Designing a nanobody against a TonB-dependent receptor plug domain

The starting design is a 122-residue nanobody that rests all three of its CDR loops on the target, a TonB-dependent receptor plug domain. None of these binders was made or assayed: structures and binding effects alike are predictions.

Target sequence: MKARTLLISLLFISSGVMAQVADDDPVYVLDSVVVNQAAIGQVSPDRIGVITIAKGSKAVLKYGSQAENGVVYIETKPFARKRVNVLLSQESPAYDSLLRKYGSDSSFYFIVNGKPVTPTNETGLMTIDRKTFRSVRVISDKEVQDKYQVMDRKAGIVITSSED

Starting nanobody: QVQLVESGGGLVQPGGSLRLSCAASGRGSSLSNFAILAWFRQAPGQGLEAVATIITFGGNTYYADSVKGRFTISRDNSKNTLYLQMNSLRAEDTAVYYCAARGYGKSEYDYWGQGTLVTVSS

Predicted starting complex, target first:
């Protein structure tokens, strides 16, 4: 009598405690790492660079059946910037040399599709990927000064990409 | 084209509650068309602070540490409206509150409301 009651209670309690995963949640990928919702909740919107969505069989093959509800890719600004720098270094030995020489892109003046990149508008730079990229050209600090009247940059980086 | 209009601000005593609303209107203004919906605030003499966000696909939320457990972001798609429920209000919550929306594949918020003032004082 008591042993049967205890068994029933244990099964009910165990079942209730184990049910924590929502079947309709998408997969979240933060800076190329699959994460849970708690990790996303720690990322300030100021730090988010780009969000994109993927659906379909390639997503399911990569992330499993939960990706049938979609995959949300979230890139922080530093991660997006690093991803673009890898692409530019692969496409331009001159850019790669500059990046190695200075250790970061912080002293470069970026121009994307004729528009200088500013602290308040980085979309043009952070959204560049292999599909949208067309060309990159390095210009001297003198050319930056002459064309853009910007004096304290080590080089200009002129990028052409397809617009959406 | 897309317009965001905040409402629900006002004067409230410490410990009180307010609910802010952000109604979206215009062509392409359906809340599900945006990647992130957010509430920002700016106190006098301070920079702009992200208070709460929601990633529309899947509904994941973010809260600033200063408001966790007190504020709740939500939306009602049938009314095309974003909400911020603010409970246990404190003097330091005094600010102009802005709603904002960011599209997929964008690194900036392209759409901003005009702001609504919340004043918490006795």
């Amino acid at each position: 009598m008591k042993a049967r009651t205890l068994l029933i209670s244990l099964l009910f309690i165990s079942s209730g405690v184990m049910a924590q995963v929502a079947d309709d949640d998408p997969v979240y990928v933060l800076d190329s790492v699959v994460v849970n919702q708690a990790a996303i909740g720690q990322v300030s919107p100021d730090r988010i660079g780009v969000i994109t969505i993927a659906k379909g069989s390639k997503a399911v093959l990569k992330y499993g059946s939960q990706a049938e509800n979609g995959v949300v890719y979230i890139e922080t600004k530093p991660f997006a910037r690093k991803r673009v720098n890898v692409l530019l270094s692969q496409e331009s030995p001159a850019y790669d040399s500059l990046l190695r020489k200075y250790g970061s892109d912080s002293s470069f003046y970026f121009i994307v599709n004729g528009k200088p990149v500013t602290p308040t508008n980085e979309t043009g730079l952070m959204t560049i990927d292999r599909k949208t990229f067309r060309s990159v050209r390095v210009i001297s600090d003198k050319e930056v000064q002459d064309k853009y009247q910007v004096m304290d940059r080590k080089a200009g980086i002129v990028i052409t990409s397809s617009e959406d | 084209q897309v317009q965001l209009v905040e409402s629900g601000g006002g004067l409230v005593q410490p410990g009180g509650s307010l609910r802010l609303s952000c109604a979206a209107s215009g062509r392409g203004s359906s809340l599900s068309n945006f990647a992130i919906l957010a509430w920002f605030r700016q106190a006098p003499g301070q920079g702009l602070e992200a208070v709460a966000t929601i990633i529309t696909f899947g509904g994941n939320t973010y809260y600033a540490d200063s408001v966790k457990g007190r504020f709740t972001i939500s939306r009602d798609n049938s009314k095309n409206t974003l909400y911020l429920q603010m409970n246990s209000l404190r003097a330091e919550d005094t600010a102009v509150y802005y709603c904002a929306a960011r599209g997929y594949g964008k690194s900036e918020y392209d759409y901003w409301g005009q702001g609504t003032l919340v004043t918490v004082s006795s």

Numbering is sequential along each chain and follows no antibody scheme. The binder's Ala35, Ile36, Ile55 and Tyr104 gather around target Ile51, while CDR2 spreads over a neighboring surface that includes target Ile40, Pro45 and Val72. CDR3 hydrogen-bonds to the target's backbone and reaches a helix at target Thr123. Each mutant is compared with the parent sequence, meaning the best design so far.

What happens when two CDR3 neighbors change together, in Y104M+G105S? The mutant ranks worse. Tyr104 lies across target Ile51, Thr52 and Ile53, whereas methionine reaches only Ile53. Ser105 keeps glycine's backbone bond to target Ile51, and binder Glu108 gains a bond to target Thr123. Losing the broad ring is a plausible cause, though the two mutations cannot be separated.

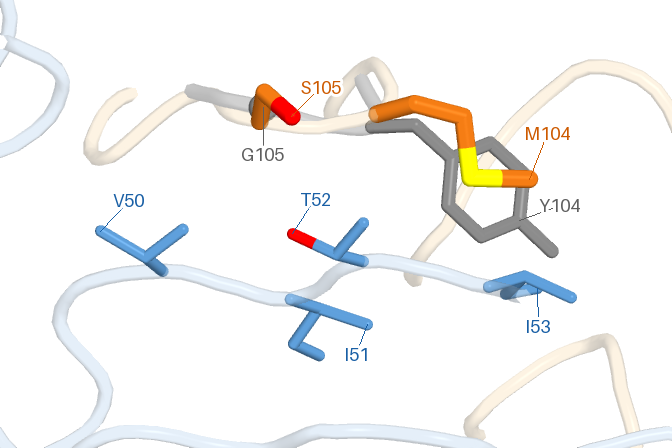
Y104M+G105S beside target Ile51, Thr52 and Ile53, with old side chains in gray, new ones in orange and target residues in blue. Only one of the repeated predictions is pictured each time, with dashes for its possible hydrogen bonds; the discussion ignores those that don't recur across predictions.

Does removing a CDR3 charge with E108Q matter? The ranking hardly moves. Glu108 touches target Asn121 and sits near the similarly charged target Glu122. Glutamine keeps the contact, removes the like-charge pairing and hydrogen-bonds to target Thr123, so the apparent repulsion probably costs little. Glutamate stays.

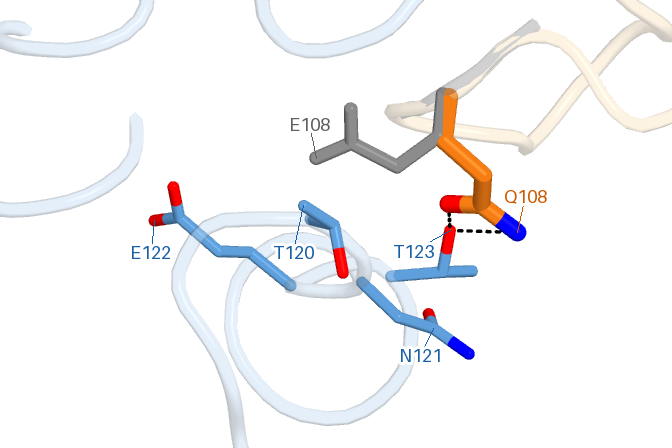
E108Q near target Asn121, Glu122 and Thr123.

What about dropping a hydroxyl in CDR2, with Y62F? This mutant scores level with the parent sequence and is not kept. Tyrosine rests on target Val43, Ser44 and Pro45; phenylalanine leaves Ser44 but adds Ile40, Gly41 and Ile48. Either ring seems to suit this largely nonpolar patch.

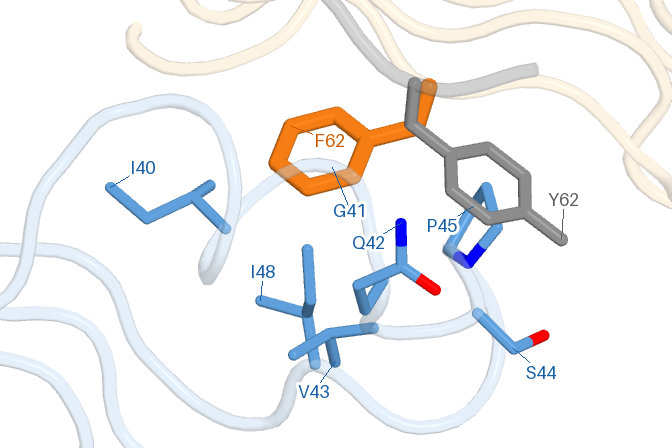
Y62F among target Ile40, Val43, Pro45 and Ile48.

How does a charge reversal in CDR3, R102D, fare? It scores far below the parent sequence. Arg102 hydrogen-bonds to the backbone of target Pro45 and Ile48, and with aspartate the complex cannot be placed reliably. A short acid presumably lacks both the reach and the hydrogen-bond donors that backbone carbonyls require.

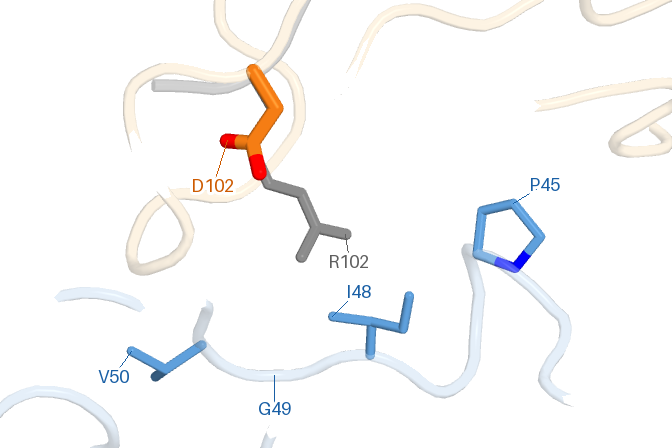
R102D laid onto the parent sequence's pose, beside target Pro45, Ile48 and Gly49.

Suppose CDR2 and CDR3 each lose a hydroxyl, in T53I+Y104F: what follows? Predicted binding is essentially unchanged, and the parent sequence stands. Ile53 of the binder meets target Pro45 as threonine did. Phe104 loses target Thr52 but still covers target Ile51 and Ile53, while binder Asn60 gains a bond to target Gln37. Neither hydroxyl looks essential, although opposing effects could cancel.

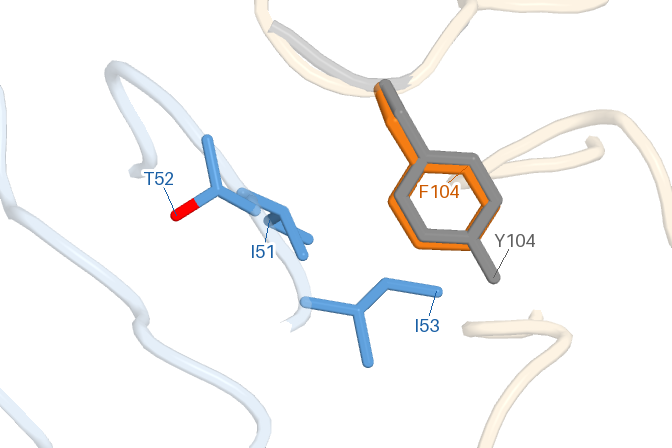
Y104F against target Ile51, Thr52 and Ile53.

What does an amide do in CDR3, with S107N? It is predicted to diminish binding. Like serine, Asn107 hydrogen-bonds to target Thr123 through both backbone and side chain, and it adds contact with target Glu122 and Met126. These contacts do not explain the loss.

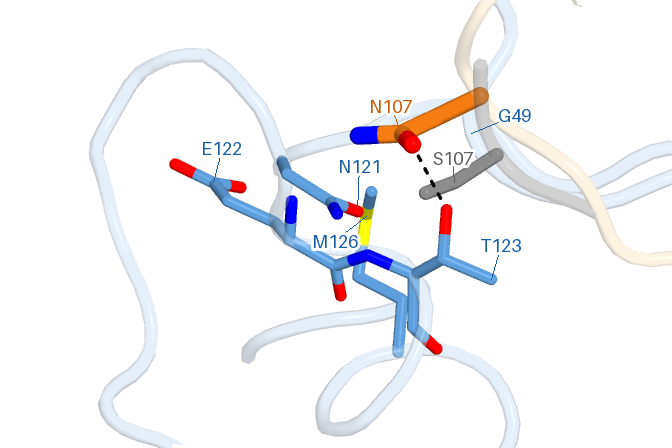
S107N next to target Glu122, Thr123 and Met126.

And a different ring in CDR3, with Y104H? The result is a large predicted loss. Tyrosine covers target Ile51 through Ile53, but the histidine mutant yields no trustworthy arrangement to inspect. Since phenylalanine was tolerated here, a reasonable inference is that these isoleucines favor a larger, less polar ring than histidine's.

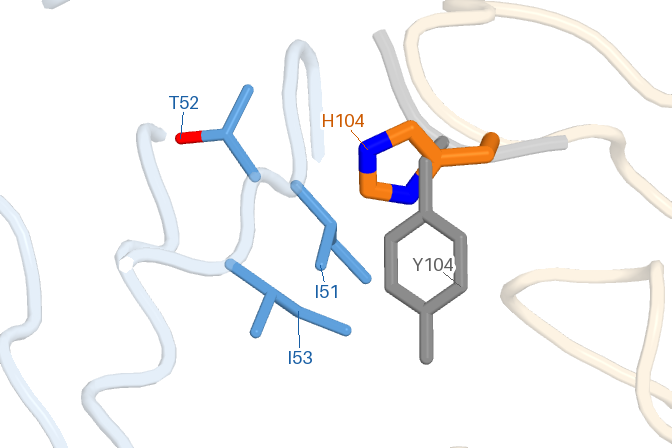
Y104H with target Ile51, Thr52 and Ile53.

What if Y62A trims the CDR2 ring to a methyl group? The mutant ranks worse. Alanine retains target Pro45 but cannot reach Val43 or Ser44. Set beside the neutral Y62F, this suggests that the ring's surface matters more than its hydroxyl.

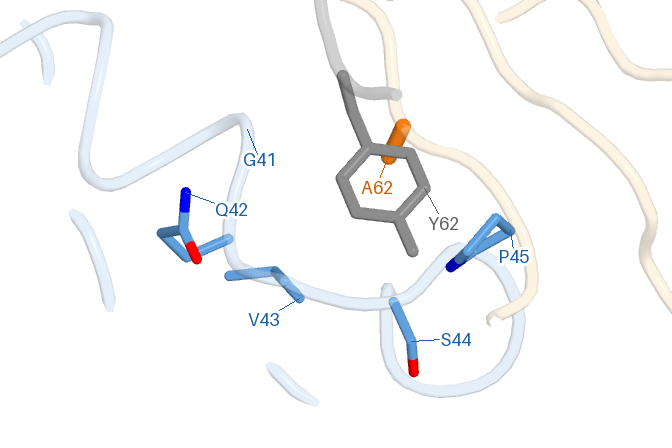
Y62A beside target Val43, Ser44 and Pro45.

What comes of giving a CDR3 glycine a long side chain, in G105R? It is predicted to boost binding, and the mutant becomes the parent sequence. The backbone bond to target Ile51 survives. Arginine also lies along target Thr52 and Thr127, hydrogen-bonds to the Thr127 backbone and forms a salt bridge with target Asp129. Its reach probably helps by engaging surface that glycine leaves unused, though the salt bridge does not persist in later models.

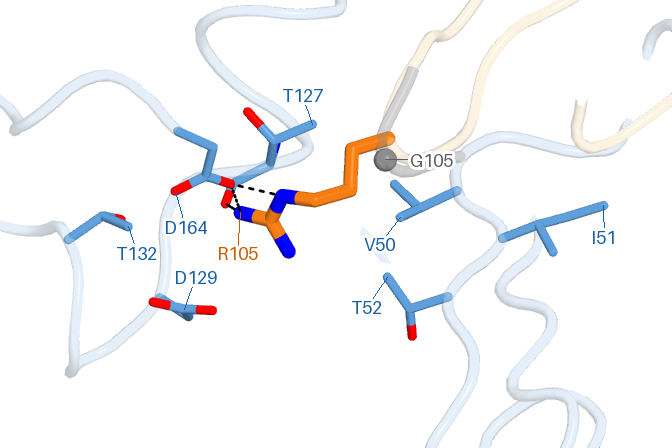
G105R with target Ile51, Thr52, Thr127 and Asp129.

Next door in CDR3, what is the effect of K106E? This mutant scores below the parent sequence. Lysine only grazes target Gly49 and Thr123, and glutamate is similarly peripheral, while binder Glu108 loses contact with target Asn121. Added negative charge may be unwelcome in a region containing target Glu122 and Asp129, but no direct contact establishes that.

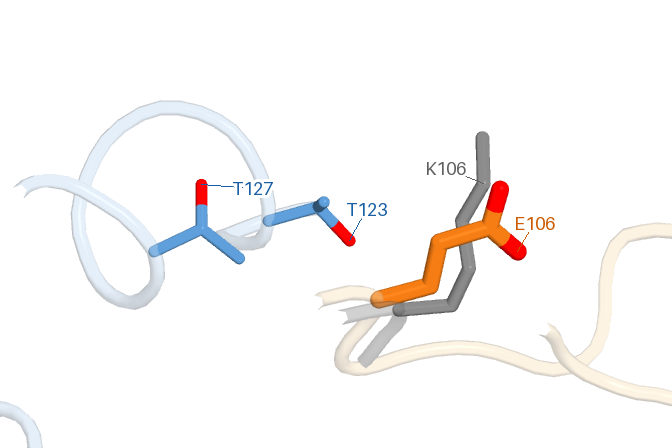
K106E near target Thr123 and Thr127.

How much difference does one methyl group make, in S107T? It brings a predicted gain and is carried forward with Arg105. Threonine preserves serine's hydrogen bonds to target Thr123, adds one to the backbone of target Glu122, and nestles against both residues as well as target Gly49 and Met126. Asparagine also added contacts here yet ranked worse, so the benefit may lie in threonine's compact, branched shape and retained hydroxyl.

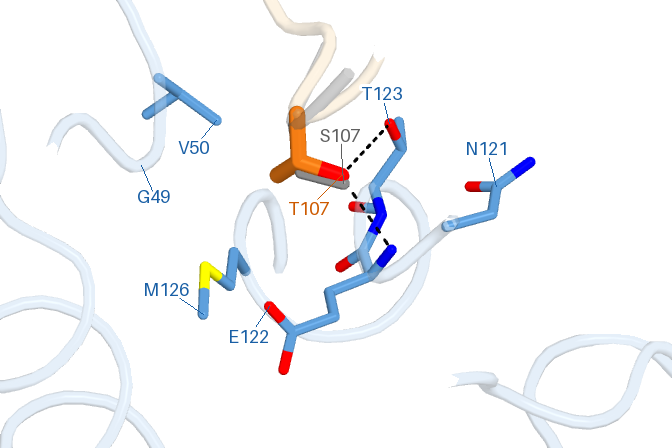
S107T among target Gly49, Glu122, Thr123 and Met126.

Where does T107P+E108Y, in the same stretch, leave the design? It ranks far worse. Proline still touches the target, but with neither a hydroxyl nor a backbone NH it loses threonine's hydrogen bonds. Glu108, which in this parent sequence bonds to target Asn121 and Thr123, gives way to a tyrosine bonded to the backbone of target Pro119. Binder Gly58 also loses its bond to target Tyr28. The dismantled polar network is the likely cause, with each mutation's share unknown.

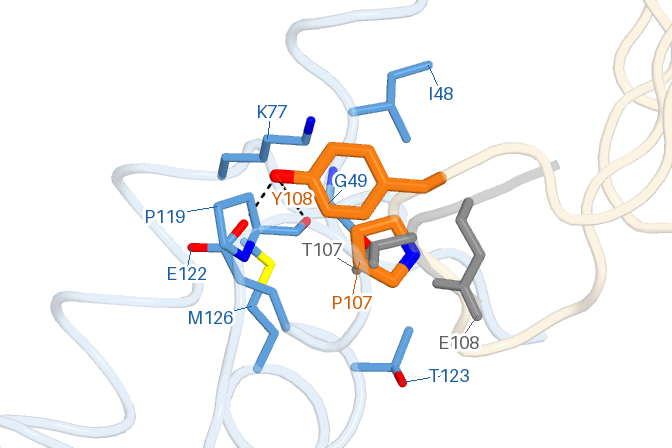
T107P+E108Y beside target Pro119, Glu122, Thr123 and Met126.

What of Y62A+E108L, which alters CDR2 and CDR3 at once? The pair is predicted to destabilize the complex greatly. Ala62 only brushes the patch around target Pro45, and Leu108 trades hydrogen bonds for contact with target Thr120. Binder Arg102 and Thr107 lose contacts too, although binder Ile55 picks up target Ile74. Y62A was unfavorable alone, and leucine may add to that cost.

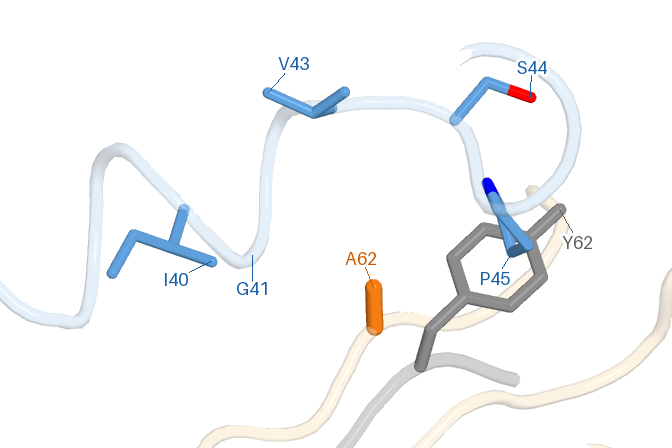
Y62A with target Ile40, Gly41, Val43 and Pro45.

How do aromatic rings compare with the CDR3 arginines, in R102Y+R105F? They score far below them. Tyr102 still bonds to the backbone of target Ile48 and Gly49, as arginine does in this parent sequence, but no longer leans on Ile48. Phe105 keeps target Ile51 and Thr52 while losing Thr127. Contacts also fall away at binder Ile55, Gly58 and Thr107. Arginine's flexibility or charge may matter at either site.

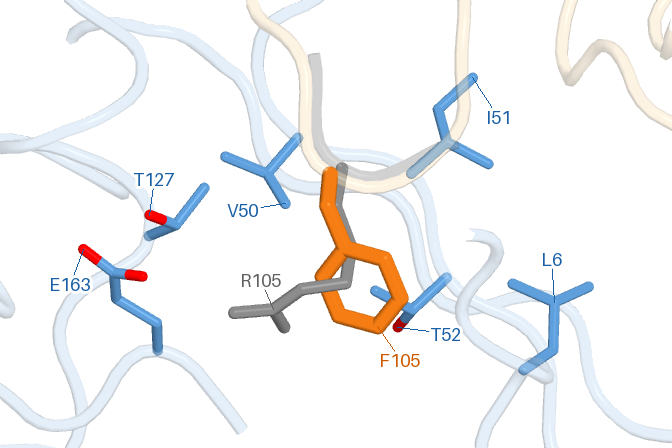
R105F near target Ile51, Thr52 and Thr127.

What happens if serine returns alongside a tyrosine, in T107S+E108Y? The predicted loss is large. Ser107 keeps the hydrogen bonds but gives up threonine's close fit against the target, including Gly49 and Met126. Tyr108 touches target Asn121 without bonding to it or to Thr123. Undoing S107T probably accounts for part of the drop, and the lost bonds at 108 may contribute.

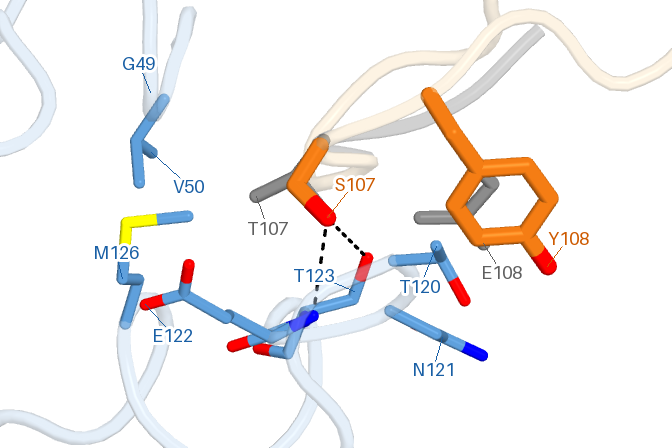
T107S+E108Y beside target Gly49, Asn121, Thr123 and Met126.

How does the design respond to G58I+N60Q in CDR2? The pair is predicted to stabilize the complex, and both mutations are kept. Gly58 offered a backbone bond to target Tyr28; isoleucine instead fits against target Tyr28, Ile40 and Val72, its backbone bonding to target Gln37. Asn60 rested on target Tyr28, Gln37 and Ile40, whereas glutamine hydrogen-bonds to Gln37 and touches Gly41. Binder Tyr62 gains a bond to the backbone of target Ile40, while binder Ile36 and Phe57 shed some contacts. Covering the nonpolar patch is an appealing explanation, but neither mutation was tried alone.

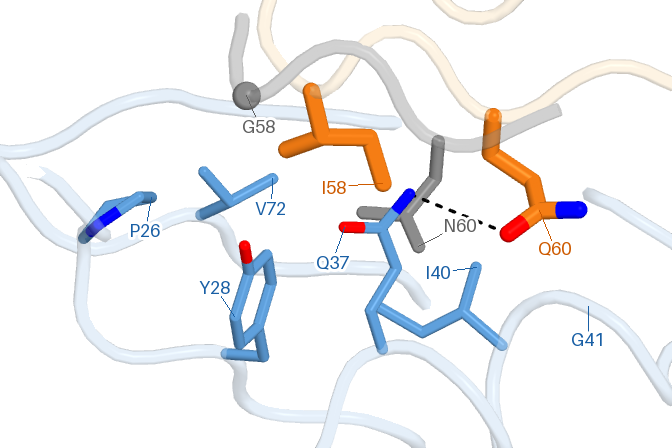
G58I+N60Q among target Tyr28, Gln37, Ile40, Gly41 and Val72.

The best design overall carries G58I+N60Q+G105R+S107T and ranks far better than the start.

Final nanobody: QVQLVESGGGLVQPGGSLRLSCAASGRGSSLSNFAILAWFRQAPGQGLEAVATIITFIGQTYYADSVKGRFTISRDNSKNTLYLQMNSLRAEDTAVYYCAARGYRKTEYDYWGQGTLVTVSS

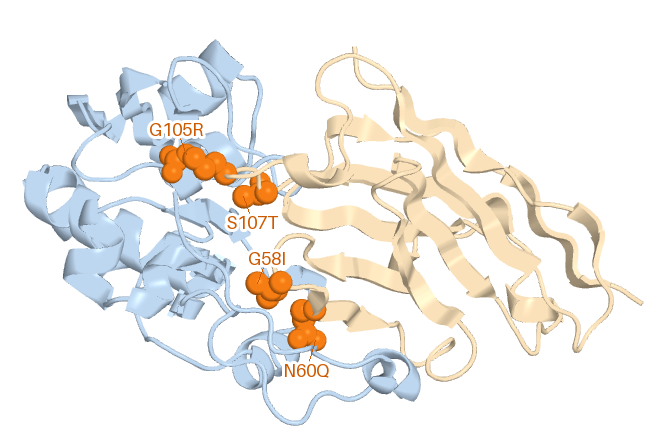
The whole final complex, with the target pale blue, the binder pale orange and side chains that differ from the start as orange spheres.

What, then, does this target want from a binder? The predictions favor nonpolar cover over target Ile51 and Ile53, supplied by binder Ala35, Ile36, Ile55, Phe57 and a tyrosine or phenylalanine at 104. In CDR2 they favor an aromatic ring at 62, with isoleucine at 58 and glutamine at 60 as a pair. In CDR3 they favor Arg102 reaching the target's backbone, Arg105 adding side-chain contact to a backbone bond, Thr107 combining hydrogen bonds with a snug fit, and a polar glutamate or glutamine at 108.

They disfavor acids at binder positions 102 and 106, histidine at 104, alanine at 62 and asparagine at 107. Methionine at 104, proline at 107, leucine or tyrosine at 108, and aromatic replacements for the arginines also look unpromising, although that evidence comes only from paired mutations.